# Side-chain swaps in a nanobody against a leucine-rich repeat protein

The target was a leucine-rich repeat domain-containing protein from Prevotellaceae.

Target sequence, possibly a single domain: MAVILHRHLNIMKMKESKKNILKMLSKDGKKKTGKFDRMVLLLALQKIDGEQFEYDDEAVYTADKRCLVYCLSQKDSYTVPEGVEVIGEMAFRRKKNLKNIILPTGLQKISRDAFFDCDLLDNVYVPATVSEVGGYAFAECEALKTVTFAAKPKHLSRHAFEDSDSLSRIIVPAGTVEVFQKALHYDPVEDEYLLMEAQPKDNGKNKDAGNGKHKSNGQDKH

Starting nanobody, numbered sequentially along the chain: QVQLVETGGGLVQTGGSLRLSCKASGRISDIFAVGWFRQAPGKERDFVAKIIRIISLTTYADSVKGRFTISRDNASNMVYLLMNNLKPEDTAVYYCAASTDLDGVFSGPDGYDYWGQGTQVTVSS

Predicted starting complex, target first:
Amino acid sequence: MAVILHRHLNIMKMKESKKNILKMLSKDGKKKTGKFDRMVLLLALQKIDGEQFEYDDEAVYTADKRCLVYCLSQKDSYTVPEGVEVIGEMAFRRKKNLKNIILPTGLQKISRDAFFDCDLLDNVYVPATVSEVGGYAFAECEALKTVTFAAKPKHLSRHAFEDSDSLSRIIVPAGTVEVFQKALHYDPVEDEYLLMEAQPKDNGKNKDAGNGKHKSNGQDKH
Amino acid sequence: QVQLVETGGGLVQTGGSLRLSCKASGRISDIFAVGWFRQAPGKERDFVAKIIRIISLTTYADSVKGRFTISRDNASNMVYLLMNNLKPEDTAVYYCAASTDLDGVFSGPDGYDYWGQGTQVTVSS
């Protein structure tokens, strides 16, 4: 107790974001945070070299707000702010209440373990700007049924969906089934039905409306 | 159920450089931190460097700051210790260690659950 109070007094001279971290570490903050969340906040405070991190009562960010480092939200839906380019390593690890995640349109990277063991997460839309999906990014997501890729990331880990046993559909852009199959190391026989091409939306008035033909029938054995 | 294997040890002249490697396998997603420790004959196992995954925090013992760099490669599950400007007092068996408990990474060696077998580094004059 005395050691914790001494650390709080030393940190009280820090900037506004660190004041907010101290509030969450107080007894009043215990109602809003778990033990793991508080340990992450303590680790962030150990970087005593200025304003490397920012905290907005829901998540820890890098000071430039380009990386979401760790989310403390207990909500079943979370919208990652626009301007975030990286979902940090383990950023949503074991968020047991999270059912729905909305990723920003400028997102570039989903790091290793980012959504590891999110038991209730049931679908994810990966924006076209994402160039990297790290190992185990959506591993052990027991309720995850559908993942939609708006484009093929340059680096997609074969382990991104490890042990996500409910996964039944990975929706990919037209003409990209084979590149996703290769990247994920999927067995053409045992995993045939996981990859499906996105169907083109009917735009109606364009000469090229029919050019948006879907190409999912190679995966249609069910 | 994490296995750690160190490589890269050997004999090097004073002022030289060496890169140690630690390959992790098994349940890697359970790892919150990887550390390097060293043990000279007749001495206790001493902290050298660590990297904490969730916030990418690196920490160094004062005796190696500015000379050693810890880094990692997620694609290959490797953690490296680049040792520059080596001195005879750096001679030791170097151990890679992993912690699966976030609370444990604030502790010394006792906070680490898995250990490699060690690799010898010898720095000659």

Every structure and outcome here came from a model's prediction, not from an experiment.

## 1. S107G

The first candidate removed the side chain of the binder's Ser107, a CDR3 residue with no lasting target contact. Following S107G, the nanobody was predicted to bind as tightly as the starting sequence, which remained the working design. Gly107 made no stable contact either, so the hydroxyl probably contributed little.

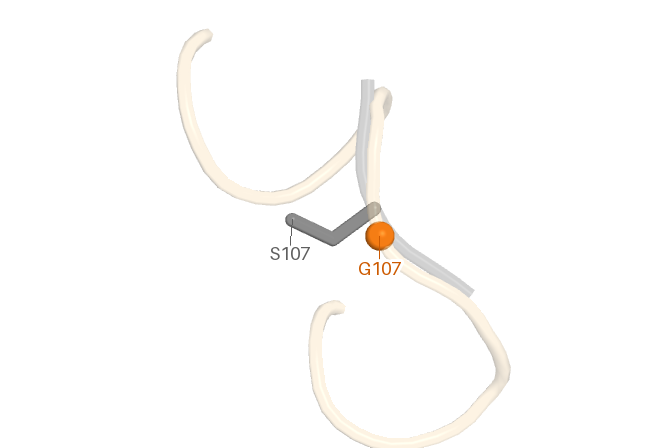
Close-up of S107G, with the old side chain gray and the new residue orange; target residues, blue elsewhere, are too distant to appear. These views use one predicted model apiece and draw its polar contacts as dashes; the text counts only contacts that most of the models share.

## 2. D103H

Histidine replaced Asp103 in CDR3, which formed a salt bridge with the target's Lys35 and lay against its Met39. In this binder, D103H did not appreciably alter predicted binding, and it was not kept. His103 only grazed Lys35, suggesting that the salt bridge was dispensable.

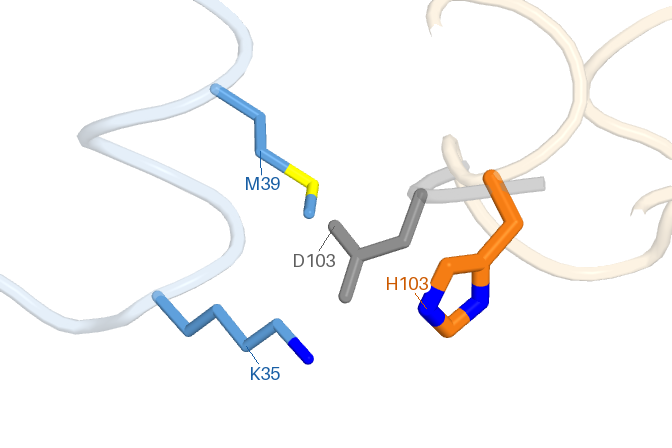
The D103H swap beside target Lys35 and Met39.

## 3. L102V

This swap shortened Leu102 in CDR3, which touched Phe36, Met39 and Leu43 on a helical part of the target. When assessed for binding, the L102V variant was predicted to bind more strongly than the working design, and took its place.

Val102 kept Phe36 and Met39 and traded Leu43 for target Lys35. Elsewhere, binder Val105 met target Met39, binder Phe106 reached target Leu42, and framework Asn74 hydrogen-bonded to target Glu89. The smaller hydrophobic side chain may have let the loop settle more snugly against the helix.

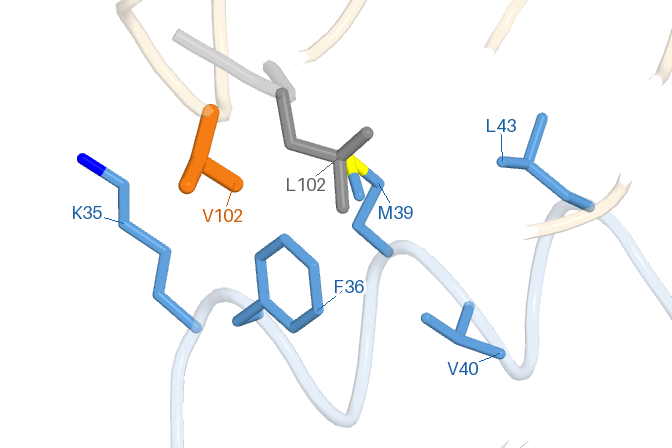
The L102V swap with target Lys35, Phe36, Met39, Val40 and Leu43.

## 4. R53V

Valine replaced Arg53 in CDR2. The arginine rested on target Glu89 and Met90 and formed salt bridges with target Glu89 and Asp113, close to the target's positively charged Arg112. The predicted effect of R53V on binding, judged against the working design, was a large reduction, so arginine stayed.

Val53 still touched Glu89 and Met90 but made no salt bridges. The recently gained contacts of binder Val105 and Phe106 disappeared, binder Ile28 met target Tyr136, and framework Arg72 approached the like charge of Arg112. A short side chain branching next to the backbone may have shifted the wider interface, so the lost charge was not necessarily the cause.

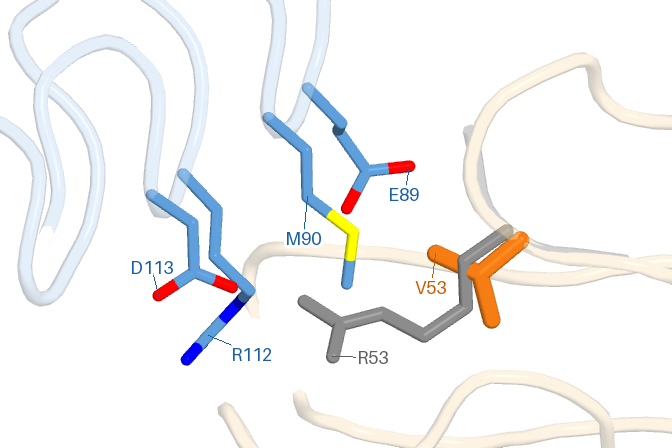
The R53V swap with target Glu89, Met90, Arg112 and Asp113.

## 5. S29K

Ser29 in CDR1, which hydrogen-bonded to target Asp113 and sat against target Phe116, became lysine. The computed verdict on the S29K variant was strongly detrimental, and it was dropped. Lys29 retained Phe116 and formed a salt bridge with target Glu140, but lost the hydrogen bond. The new charge pair apparently could not replace the fit of a small polar residue.

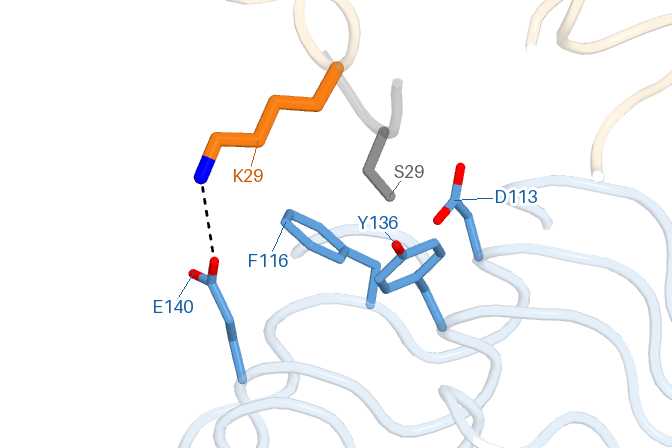
The S29K swap among target Asp113, Phe116, Tyr136 and Glu140.

## 6. F32L

Leucine replaced Phe32 in CDR1, whose ring contacted target Phe36 and Arg93 in the working design. F32L appeared beneficial to predicted binding and was carried forward alongside L102V. Leu32 touched only Phe36. The contacts alone did not explain the gain, though a smaller, more flexible hydrophobic group may have been easier to accommodate.

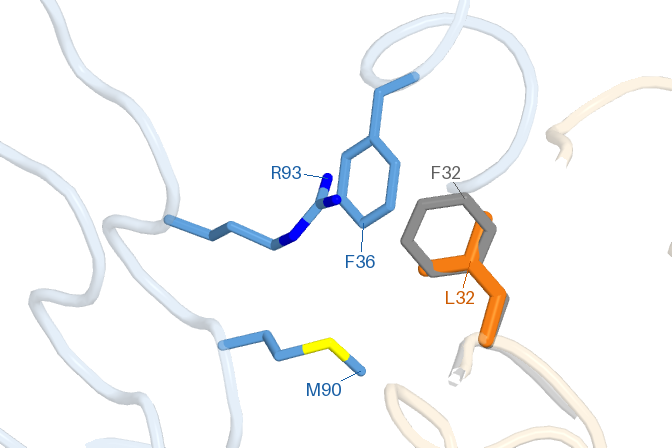
The F32L swap with target Phe36, Met90 and Arg93.

## 7. V105T

Val105 in CDR3, which leaned on target Met39, became threonine, similar in shape but polar. Following V105T, the nanobody was expected to bind about as tightly as the working design, which kept valine. Thr105 only brushed Met39, and binder Phe106 lost contact with target Leu42. Neither contact therefore seemed essential.

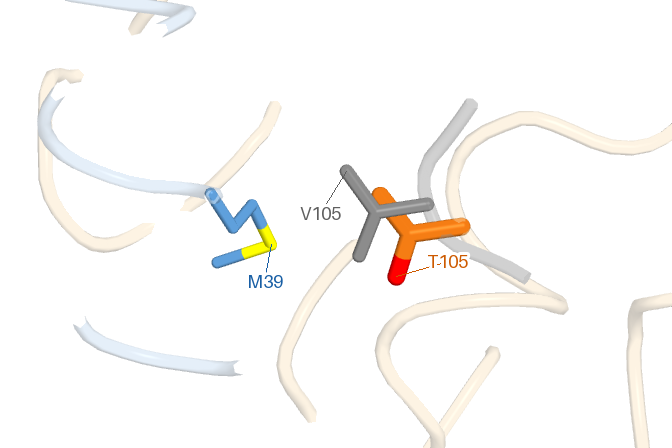
The V105T swap beside target Met39.

## 8. D113T

Threonine replaced the binder's own Asp113, a CDR3 residue with no persistent target contact. In this binder, D113T left modelled binding essentially unchanged and was not adopted. Thr113 also stayed clear of the target, which probably explained why removing the charge mattered so little.

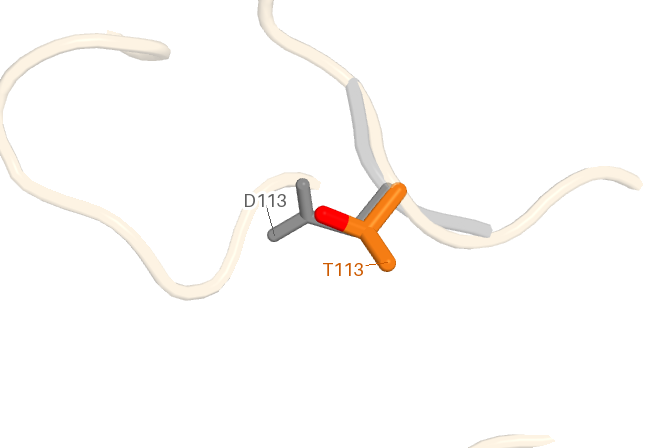
The binder's D113T swap, with no target residue near enough to draw.

## 9. I52V

This candidate trimmed one carbon from Ile52 in CDR2, which rested against target Leu43. On assessment, the I52V variant was predicted to bind about as strongly as the working design, and isoleucine stayed. Val52 scarcely reached Leu43. Other binder residues, including Ile55 and Phe106, also covered that leucine and may have cushioned the loss.

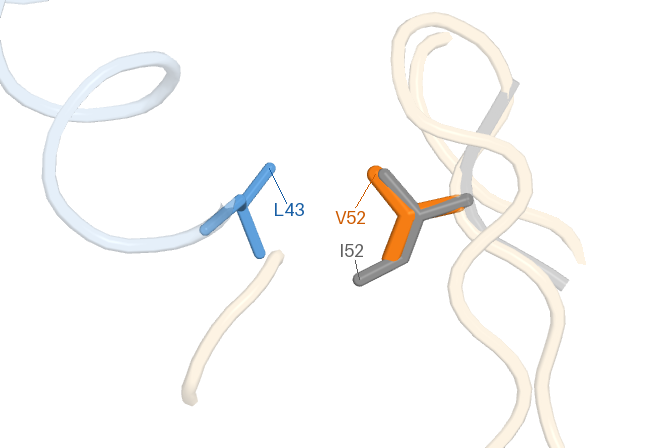
The I52V swap beside target Leu43.

## 10. V34I

Val34 in CDR1, which had no regular contact with the target, was enlarged to isoleucine. The computed effect of V34I, judged against the working design, was neutral, and the swap was left out. Ile34 did not engage the target either, so the extra carbon presumably added nothing to the interface.

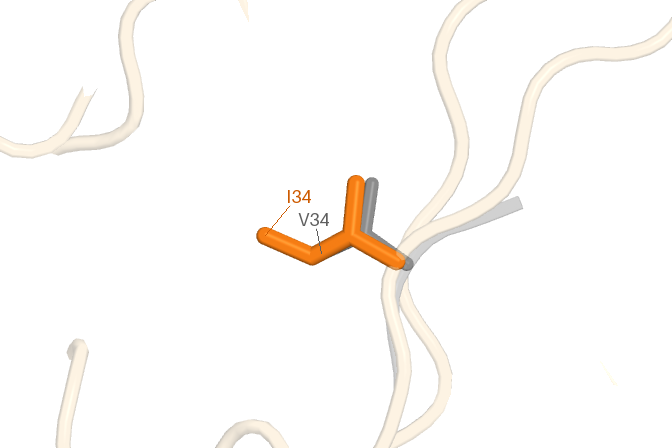
The V34I swap, with no target residue close enough to show.

## 11. I54Y

Tyrosine replaced Ile54 in CDR2, which nestled among target Phe36, Val40, Tyr70 and Met90. For the I54Y variant, the predicted verdict was severely detrimental, and isoleucine was retained. Tyr54 kept all those partners and added target Met39, so no lost contact accounted for the result. The largely hydrophobic pocket may have been poorly suited to a bulky ring carrying a hydroxyl.

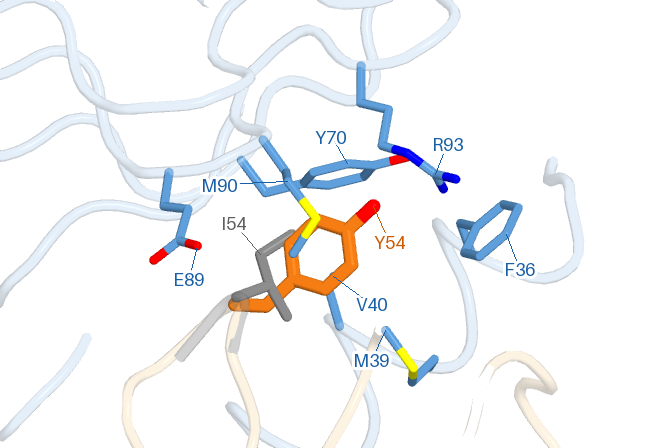
The I54Y swap among target residues including Phe36, Met39, Val40, Tyr70 and Met90.

## 12. S29D

This swap put aspartate in place of the binder's Ser29, the CDR1 partner of target Asp113 and Phe116. S29D appeared detrimental to modelled binding and was discarded.

Asp29 formed a salt bridge with target Arg112 and touched target Tyr136, but pressed its negative charge against target Asp113. Binder Arg27 lost its salt bridge to target Glu140, while binder Ile55 gained contact with target Val69. Since lysine had also fared poorly, the site seemed to prefer a small, uncharged hydrogen-bond donor.

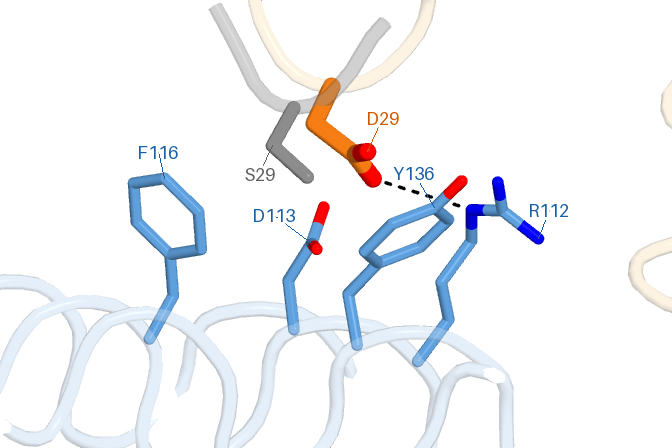
The S29D swap with target Arg112, Asp113, Phe116 and Tyr136.

## 13. R53Y

The binder's Arg53, which paired with target Glu89 and Asp113 and lay along target Met90, became tyrosine. Following R53Y, the nanobody was predicted to bind about as tightly as the working design, which went unchanged.

Tyr53 touched only Met90. Binder Ile55 lost target Ala44, and framework Arg72 again neared target Arg112. Neither that approach nor the missing salt bridges, then, seemed sufficient to explain the earlier valine result.

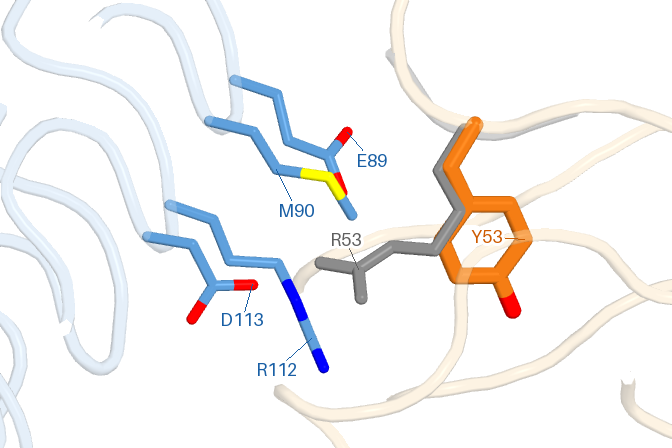
The R53Y swap with target Glu89, Met90, Arg112 and Asp113.

## 14. D103N

Asparagine, similar in size but uncharged, replaced the binder's Asp103, whose only contact by now was its salt bridge to target Lys35. In this binder, D103N made no clear difference to predicted binding and was set aside. Like histidine, Asn103 merely skimmed Lys35. The energy of a salt bridge is often offset by the cost of shedding water, as it may have been here.

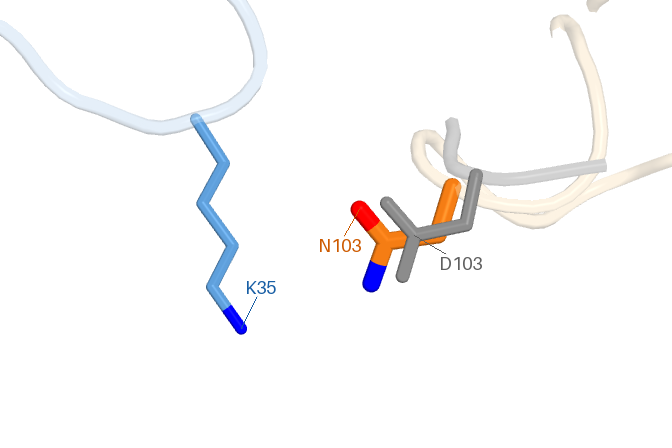
The D103N swap beside target Lys35.

## 15. L57V

Leu57 in CDR2, which lay against target Lys47, was shortened to valine. With binding assessed, the L57V variant was expected to hold the target about as strongly as the working design, so leucine stayed. Val57 kept Lys47 and added target Leu43, while binder Phe106 lost target Leu42. These small changes may have cancelled out.

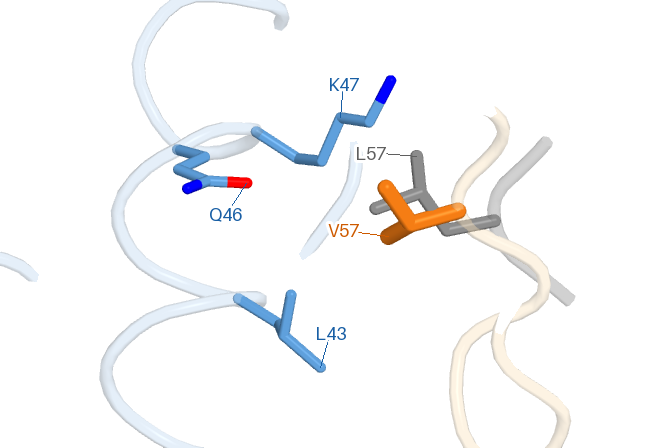
The L57V swap with target Leu43, Gln46 and Lys47.

## 16. R53L

Leucine replaced the binder's Arg53, the partner of target Glu89, Met90 and Asp113. Judged against the working design, the predicted effect of R53L was neutral, and it was not taken up.

Leu53 contacted only Met90, and binder Phe106 slipped off target Leu42. Arginine, tyrosine and leucine all extend farther than valine and lack its branch beside the backbone, so shape probably mattered more here than charge.

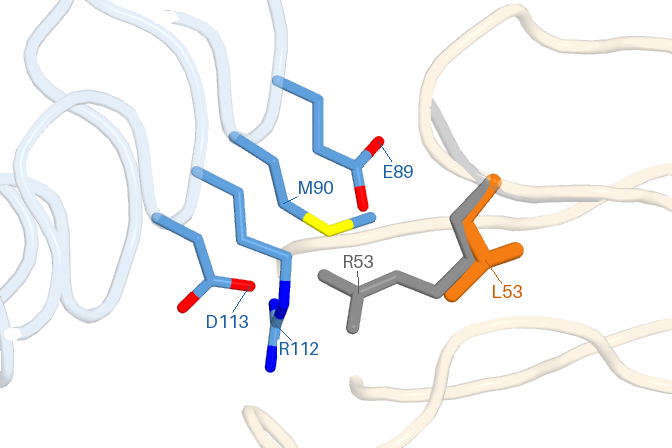
The R53L swap with target Glu89, Met90, Arg112 and Asp113.

## What this target wants from a binder

The best design overall carried F32L/L102V. It was predicted to bind far better than the starting nanobody, with moderate confidence in the modelled interface.

Final sequence: QVQLVETGGGLVQTGGSLRLSCKASGRISDILAVGWFRQAPGKERDFVAKIIRIISLTTYADSVKGRFTISRDNASNMVYLLMNNLKPEDTAVYYCAASTDVDGVFSGPDGYDYWGQGTQVTVSS

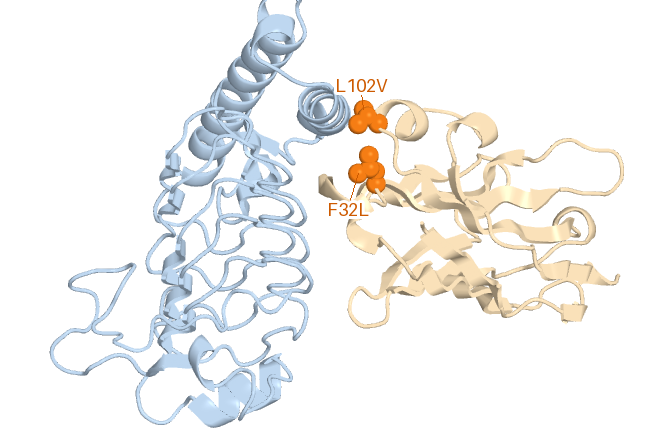
The whole final complex, with the target pale blue, the binder pale orange and the F32L/L102V side chains as orange spheres.

The predictions favored compact hydrophobic side chains around the target's Phe36: leucine at binder position 32, isoleucine at 54 and valine at 102. Each outperformed the larger residue compared with it. Binder Ile52, Ile55, Val105 and Phe106 extended this surface over target Met39 and Leu43, with some tolerance for conservative swaps at 52 and 105.

On the polar side, the predictions favored a small, neutral serine at binder position 29, hydrogen-bonded to target Asp113. Position 53 accepted arginine, tyrosine or leucine against target Met90, and position 103 did not need its charge. Binder Arg27, Asp30 and Arg72 paired with target Glu140, Arg94 and Glu89, respectively, and binder Asn74 and Asn77 hydrogen-bonded to target Arg112, but none of these was swapped, so their importance remained untested.

The choices to avoid, according to the predictions, were lysine or aspartate at binder position 29, valine at 53 and tyrosine at 54. Each created new contacts and still lowered predicted binding.